# A nanobody interface on an Ideonella NTF2 family protein

## The target surface

The surface covered by the binder was a stretch of β-sheet with its neighbouring helices and loops, where aromatic and aliphatic side chains mixed with polar ones. It belonged to a nuclear transport factor 2 (NTF2) family protein from an unclassified Ideonella. The binder was a 121-residue nanobody (VHH).

Target sequence: MTAGLSLASLPRRFARPLLAACMACLPALAAAATTEEELRAVEDQRQEAIRIQDFATLGRIYAPEFVAVDGSGQVIDRSQLFQVFAKGGSAQKFSTDEIRVLDLGETAVFIGRLVARAPTGVITYSARFSHVFVRRDGHWLCVSGQSTTIPEP

Starting binder: QVQLVESGGGSVQAGGSLRLSCAASGYTLSGYTVAWFRQAPGKGDERVAVINPSSGSTNYADSVKGRFTISQDNAKNTVYLQMNSLKPEDTALYYCASIRDGGGLVVHTNWGQGTQVTVSS

Every structure and outcome here reflects a prediction model's view of the interface, not a laboratory measurement. Each variant was made from, and compared with, the best design at that point, called the baseline. Numbering runs sequentially along each chain and follows no antibody scheme.

## The CDR3 loop and its C-terminal flank

The p.Gly103Ala variant, set against the starting design, was predicted to be an equivalent binder. Neither version could be placed reliably on the target, so no contacts showed what the added methyl group did. The starting design remained the baseline.

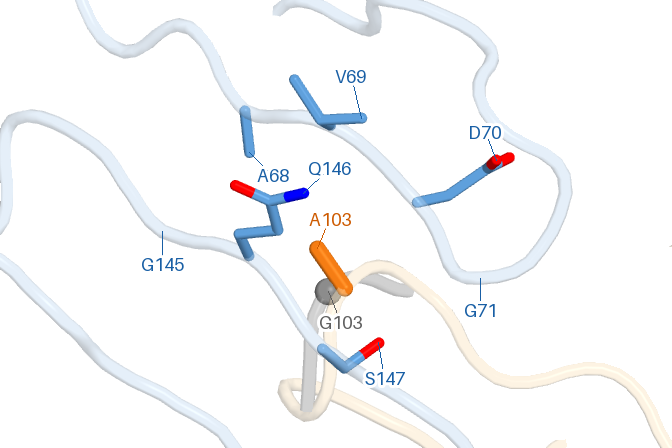
The p.Gly103Ala site, with the old residue in gray, the new one in orange and target residues, including Asp70, Gly145 and Gln146, in blue. Only one of the repeated predictions is pictured each time, with dashes for its possible hydrogen bonds; some don't hold up in repeat predictions, and the text doesn't count them.

Taken on its own, p.Asp101Tyr appeared to disfavor binding in the model, and it was dropped. A small acidic side chain became a large aromatic one, but the binder's placement was uncertain both before and after, leaving the result unexplained.

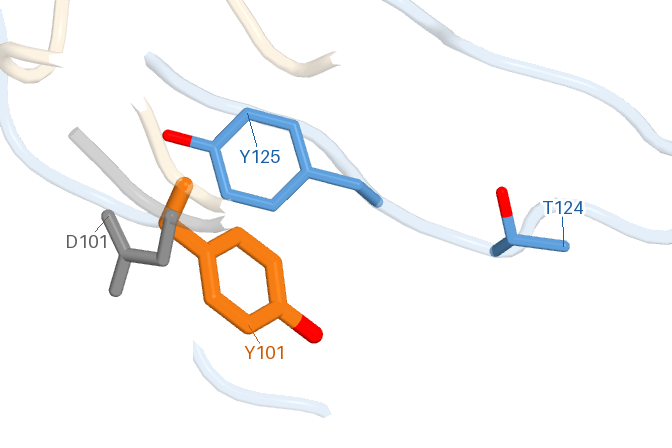
The p.Asp101Tyr site beside target Thr124 and Tyr125, with the old binder laid onto the new pose.

Per the model, p.His108Gln probably enhanced recognition of the target. The binder now settled into a defined position, with its Gln108 just grazing target Lys87 on a helix. A flexible, neutral amide may suit that polar spot, although so faint a contact hardly explained the gain. The edit was carried forward.

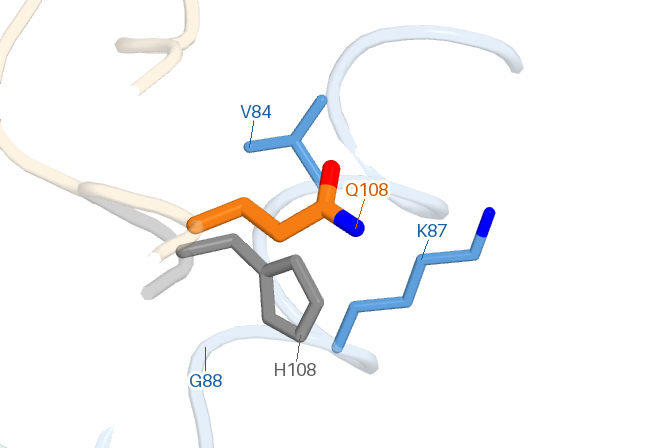
The p.His108Gln site with target Val84, Lys87 and Gly88.

Swapping in p.Thr109Ala left a weaker predicted binder, and the baseline stood. Binder Thr109 had only brushed target Gln92, yet with alanine the complex became uncertain. The threonine's hydroxyl or branching may have supported the loop's shape, since its direct contact offered little explanation.

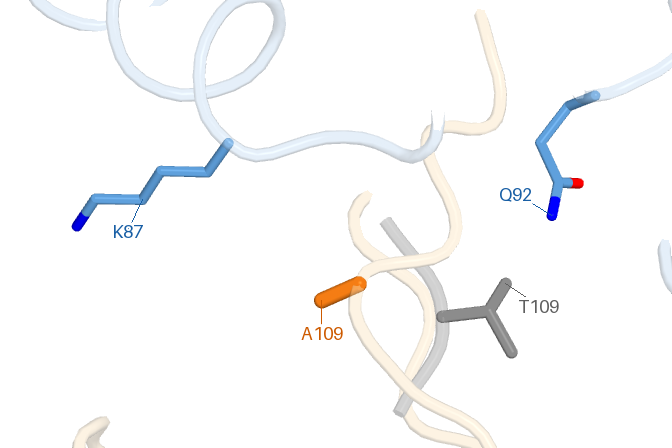
The p.Thr109Ala site with target Lys87 and Gln92.

## CDR3 and the target's sheet

Set against the baseline, the p.Gly103Val variant was a stronger predicted binder. Glycine had offered only a backbone hydrogen bond to target His131. Valine kept that bond and also rested against target Asp70, Gly145 and Gln146, although binder Ser54 lost contact with target Ser72. A compact side chain probably helped by covering the sheet or by restraining a glycine-rich loop. This variant became the baseline.

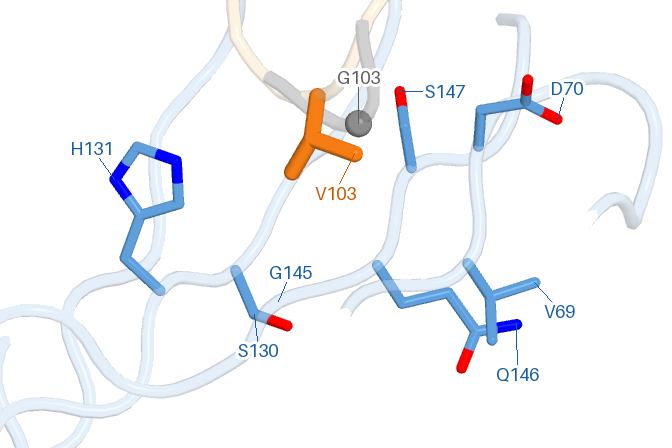
The p.Gly103Val site with target Asp70, His131, Gly145 and Gln146.

By itself, p.Val107Pro appeared to disfavor binding in the prediction. Valine had leaned on the target's helical Val84, whereas proline met Tyr125 on the sheet, and binder Asp101 gained contact with target Gly71. Proline restricts the backbone and removes an amide hydrogen, which may have cost more than the new contacts supplied. Val107 was retained.

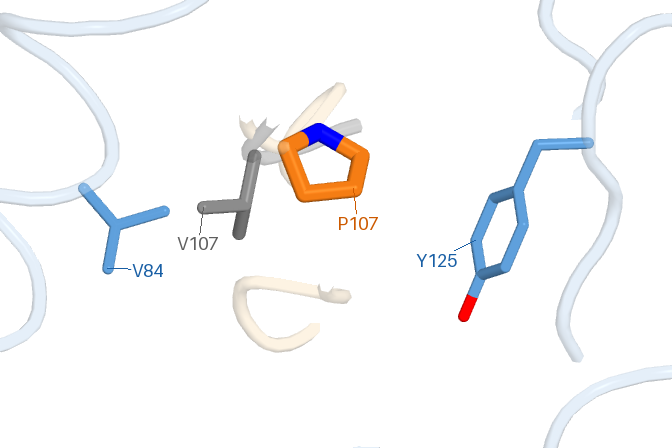
The p.Val107Pro site with target Val84 and Tyr125.

According to the model, p.Val106Phe probably impaired recognition, and it was set aside. The position traded target Tyr125 for Phe94, which binder Val107 also reached. Meanwhile, binder Asp101 lost its hydrogen bond to the backbone of target Gly71, and binder Asn59 parted from target Glu152. The bulky ring seemed to fit only by shifting other parts of the interface.

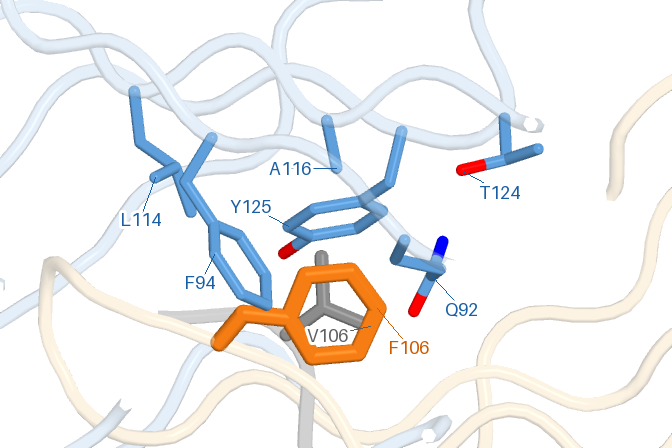
The p.Val106Phe site with target Phe94, Leu114, Ala116 and Tyr125.

Introducing p.Asp101Met left a far weaker predicted binder. In the baseline, Asp101 lay against target Tyr125 and hydrogen-bonded to Tyr125, Ser147 and the backbone of Gly71. Methionine cannot reproduce that polar network, and the variant had no dependable placement. Together with the earlier tyrosine result, this suggested a need for a short hydrogen-bond acceptor, and Asp101 stayed.

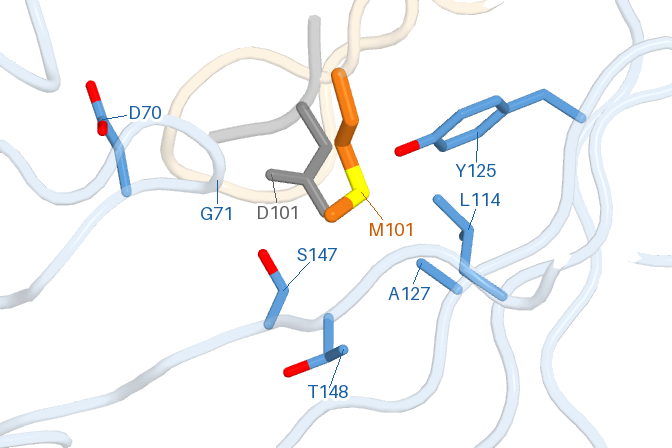
The p.Asp101Met site with target Gly71, Tyr125 and Ser147.

The p.Ile99Lys variant was computed to bind far more weakly than the baseline and was discarded. Isoleucine had sat against target Tyr125, while with lysine the model could not settle on a complex. A flexible, charged chain was probably a poor substitute for a branched hydrocarbon beside that aromatic ring.

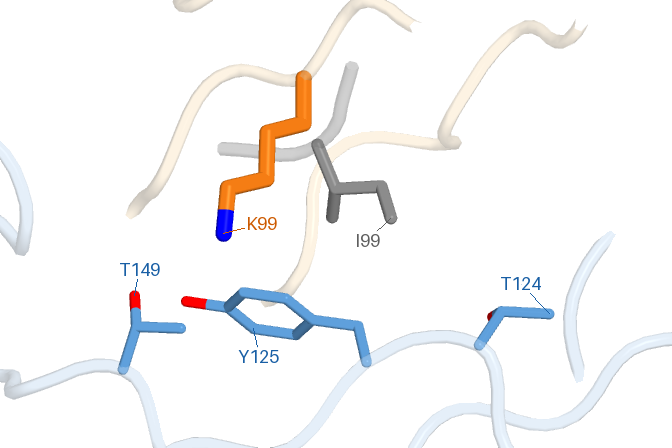
The p.Ile99Lys site with target Thr124, Tyr125 and Thr149.

Taken alone, p.Val103Gln appeared to disfavor binding strongly in the model. Valine's fit against target Asp70, Gly145 and Gln146, along with its backbone bond to His131, gave way to an unresolved binding mode. Glutamine was plausibly too long or too polar for a position so close to the sheet. Val103 remained in the baseline.

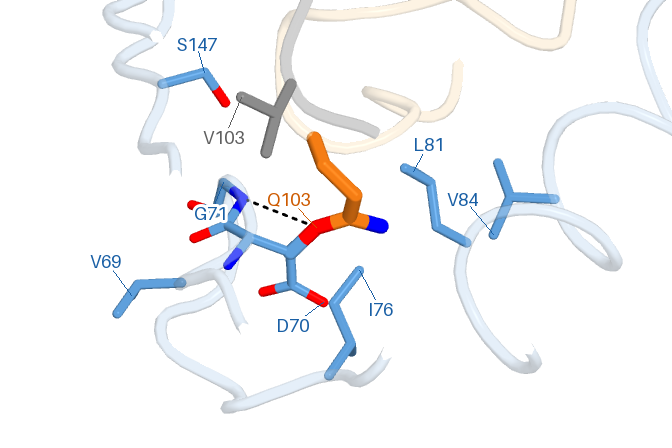
The p.Val103Gln site with target Asp70, Ile76, Leu81 and Ser147.

## CDR3 between the helices and the sheet

Per the model, p.Leu105Phe probably enhanced recognition, and it was kept. Leucine had contacted target Phe85, while phenylalanine reached Ile50, Val84, Gly88 and Phe94 as well. The larger ring likely filled this mostly hydrophobic region better. Elsewhere, binder framework residues Asp45 and Arg47 gained hydrogen bonds to target Thr120 and the Thr124 backbone, respectively, and binder Ser54 returned to target Ser72. Binder Asn59 lost contact with target Glu152, and binder Arg100 lost its hydrogen bond to target Gln74.

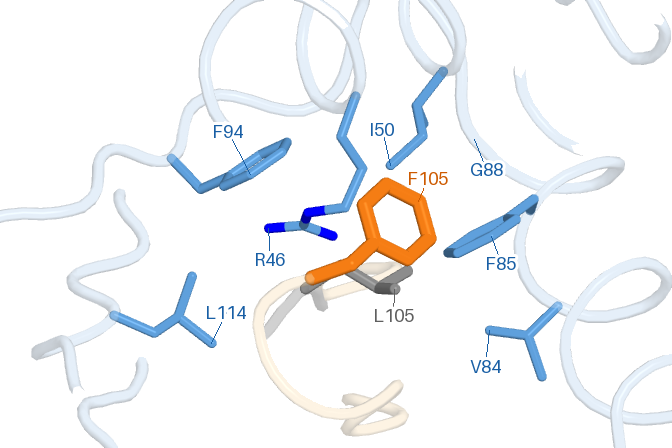
The p.Leu105Phe site with target Ile50, Val84, Phe85 and Phe94.

Swapping in p.Ile99Val weakened predicted binding, so Ile99 stayed. Isoleucine had spanned target Thr124 and Tyr125, but valine, one carbon smaller, reached only Tyr125. Hydrogen bonds from binder Arg47 and Gln108 to the target backbone at Thr124 and Arg117 disappeared, and binder Val106 moved from target Phe94 to Tyr125. Alongside the lysine result, this implied that both size and hydrophobicity mattered here.

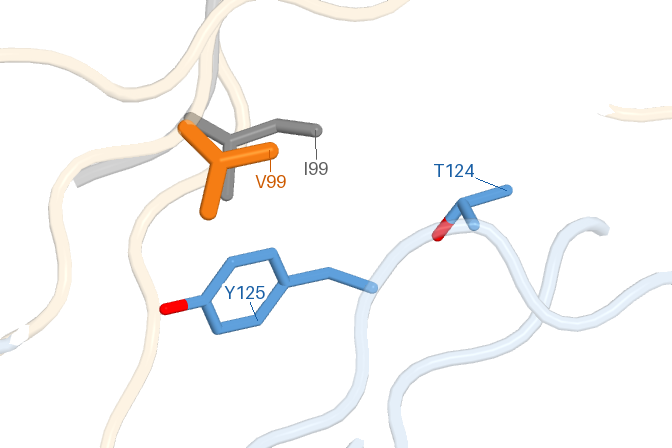
The p.Ile99Val site with target Thr124 and Tyr125.

The p.Gly102Tyr variant, set against the baseline, was a stronger binder in the model. Glycine had only skimmed target Leu81, Val84 and Phe85, whereas tyrosine lay against Val84. Binder Phe105 gained contacts with target Gly89 and Gln92, while binder Arg100 and Val107 left target Val84 and binder Val106 left target Phe94. The ring may have given the helix a better hydrophobic partner than those it replaced. The edit joined the baseline.

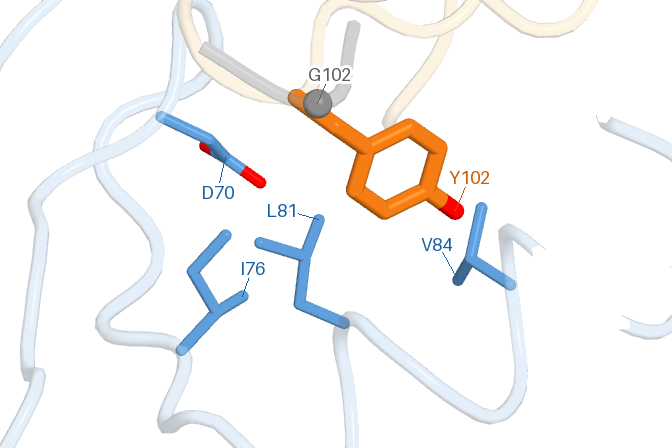
The p.Gly102Tyr site with target Asp70, Ile76, Leu81 and Val84.

On its own, p.Val106Thr appeared to favor binding in the prediction, and it was adopted. Valine had faced target Leu114, Ala116 and Tyr125, while threonine met Phe85 and Phe94. Binder Phe105 exchanged target Ile50 for Tyr62 and took over from binder Gly104 in making a backbone hydrogen bond to target Arg46. Binder Val103 gained target Ala68, and binder Asp101 no longer rested on target Gly71. Phenylalanine at position 106 had also reached Phe94, so the benefit more likely came from a small, partly polar residue letting the loop reseat.

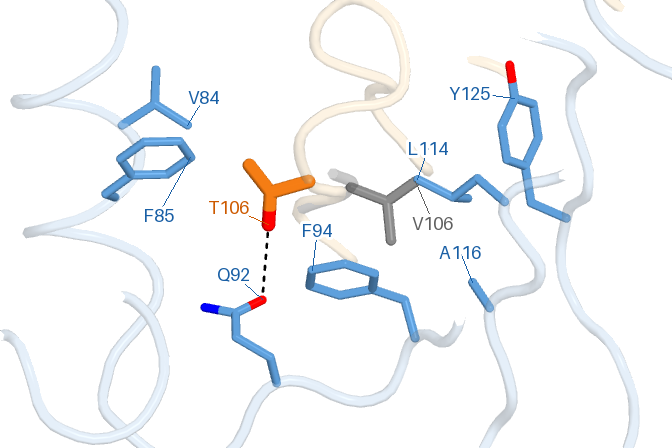
The p.Val106Thr site with target Phe85, Phe94, Leu114 and Tyr125.

In the model's view, p.Gln108Arg probably left recognition intact. Glutamine had touched target Val84 and hydrogen-bonded to its backbone. Arginine touched Val84 and Lys87 and bonded to the Gly88 backbone instead. One long hydrogen-bond donor seemed to stand in for another at this helix end, and the baseline kept Gln108.

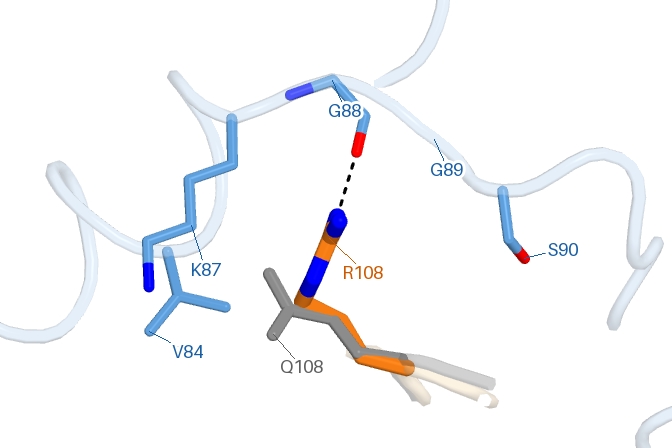
The p.Gln108Arg site with target Val84, Lys87 and Gly88.

## The middle of CDR3

Bringing in p.Gly104Pro left a far weaker predicted binder, and the edit was rejected. Glycine had sat in light contact with target Arg46, Leu114, Phe129, His131 and Ser147. Proline pressed against Phe129 and His131 and made a backbone hydrogen bond to Arg46, while binder Val107 gained target Phe94. However, binder Asp45 no longer lay against target Thr120, and binder Arg47 and Asn52 lost their hydrogen bonds to target Thr124 and Thr149. The rigid ring may have won local contacts at the expense of the whole nanobody's seating.

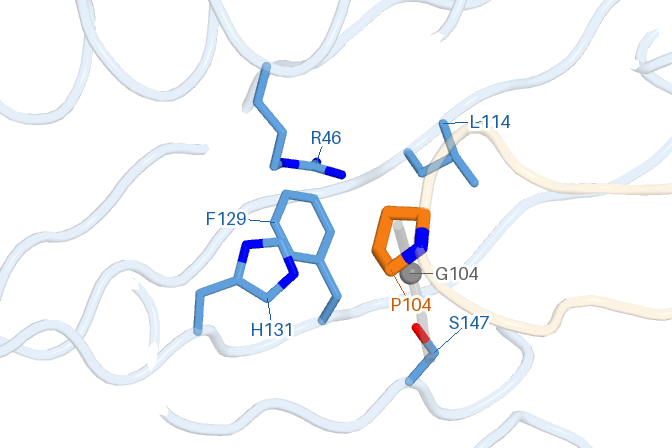
The p.Gly104Pro site with target Arg46, Phe129 and His131.

Compared with the baseline, the p.Val103Ala variant was an equivalent predicted binder. Alanine gave up target Ala68, Ile76 and Gly145 but kept Gln146 and the backbone bond to His131. New backbone hydrogen bonds from binder Asp101 and Gly104 to target Gly71 and Ser147 may have compensated, as may a contact between binder Phe105 and target Gly145. Either small hydrophobic residue seemed acceptable, and Val103 was retained.

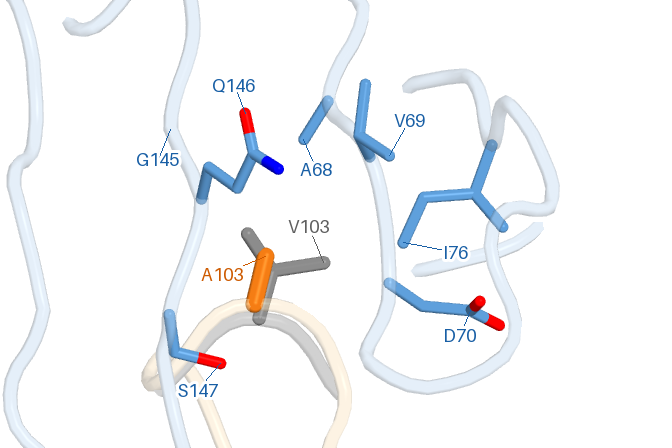
The p.Val103Ala site with target Ala68, Ile76, Gly145 and Gln146.

Taken on its own, p.Phe105Ile appeared to disfavor binding sharply in the model. Phenylalanine had nestled among target Arg46, Tyr62, Phe66, Leu81, Phe85, His131 and Cys142, with a backbone hydrogen bond to Arg46. Isoleucine merely leaned on Arg46. Binder Tyr102 gained target Ile76, but binder Arg47 and Arg100 lost their hydrogen bonds to target Thr124 and Gln74. As with leucine, a smaller aliphatic side chain seemed unable to fill this aromatic-rich pocket, and Phe105 stayed.

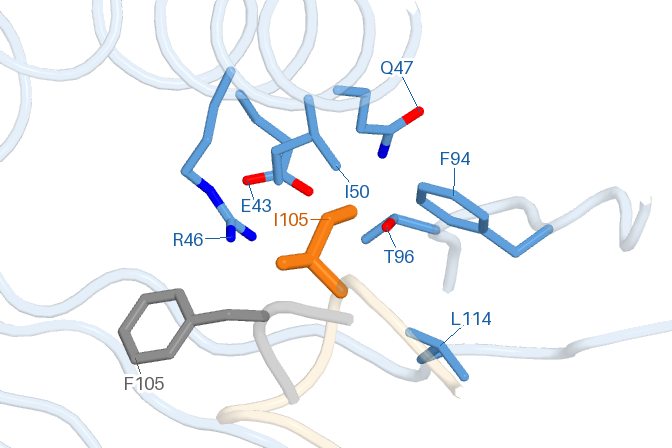
The p.Phe105Ile site with target Arg46, Ile50, Phe94 and Leu114.

## The whole interface

The best design carried p.Gly102Tyr, p.Gly103Val, p.Leu105Phe, p.Val106Thr and p.His108Gln, all in CDR3. It was predicted to bind far better than the starting design, and its interface was modelled with confidence.

Final binder: QVQLVESGGGSVQAGGSLRLSCAASGYTLSGYTVAWFRQAPGKGDERVAVINPSSGSTNYADSVKGRFTISQDNAKNTVYLQMNSLKPEDTALYYCASIRDYVGFTVQTNWGQGTQVTVSS

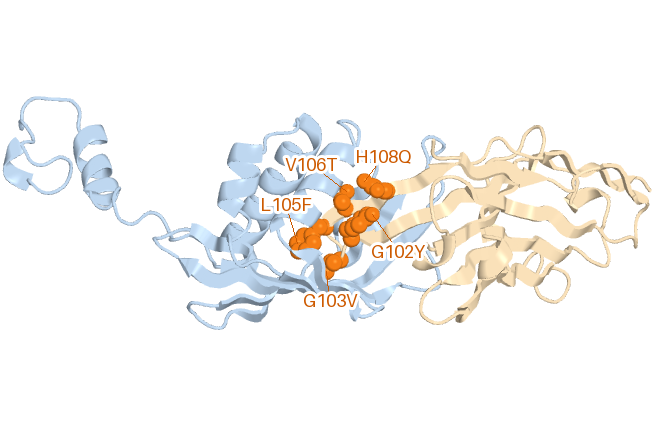
The whole final complex, with the target in pale blue, the binder in pale orange and the side chains that differ from the start as orange spheres.

The predictions favored a CDR3 that engaged the target's sheet and helices together. Its main supports were an aromatic ring at binder position 105, in the pocket lined by target Tyr62, Phe66 and Phe85; an aspartate at 101, hydrogen-bonded to target Tyr125 and Ser147; and an isoleucine at 99, across target Thr124 and Tyr125. Binder framework residues Phe37, Asp45, Arg47 and Trp111 extended the interface, though none was edited.

Around those supports, the predictions favored tyrosine over glycine at binder position 102, a small hydrophobic residue at 103, glycine at 104, threonine at 106 and 109, valine at 107, and a long hydrogen-bond donor such as glutamine or arginine at 108. They argued against lysine or a shorter side chain at 99, larger uncharged residues at 101, glutamine at 103, aliphatic residues at 105, a bulky ring at 106, alanine at 109, and proline at 104 or 107.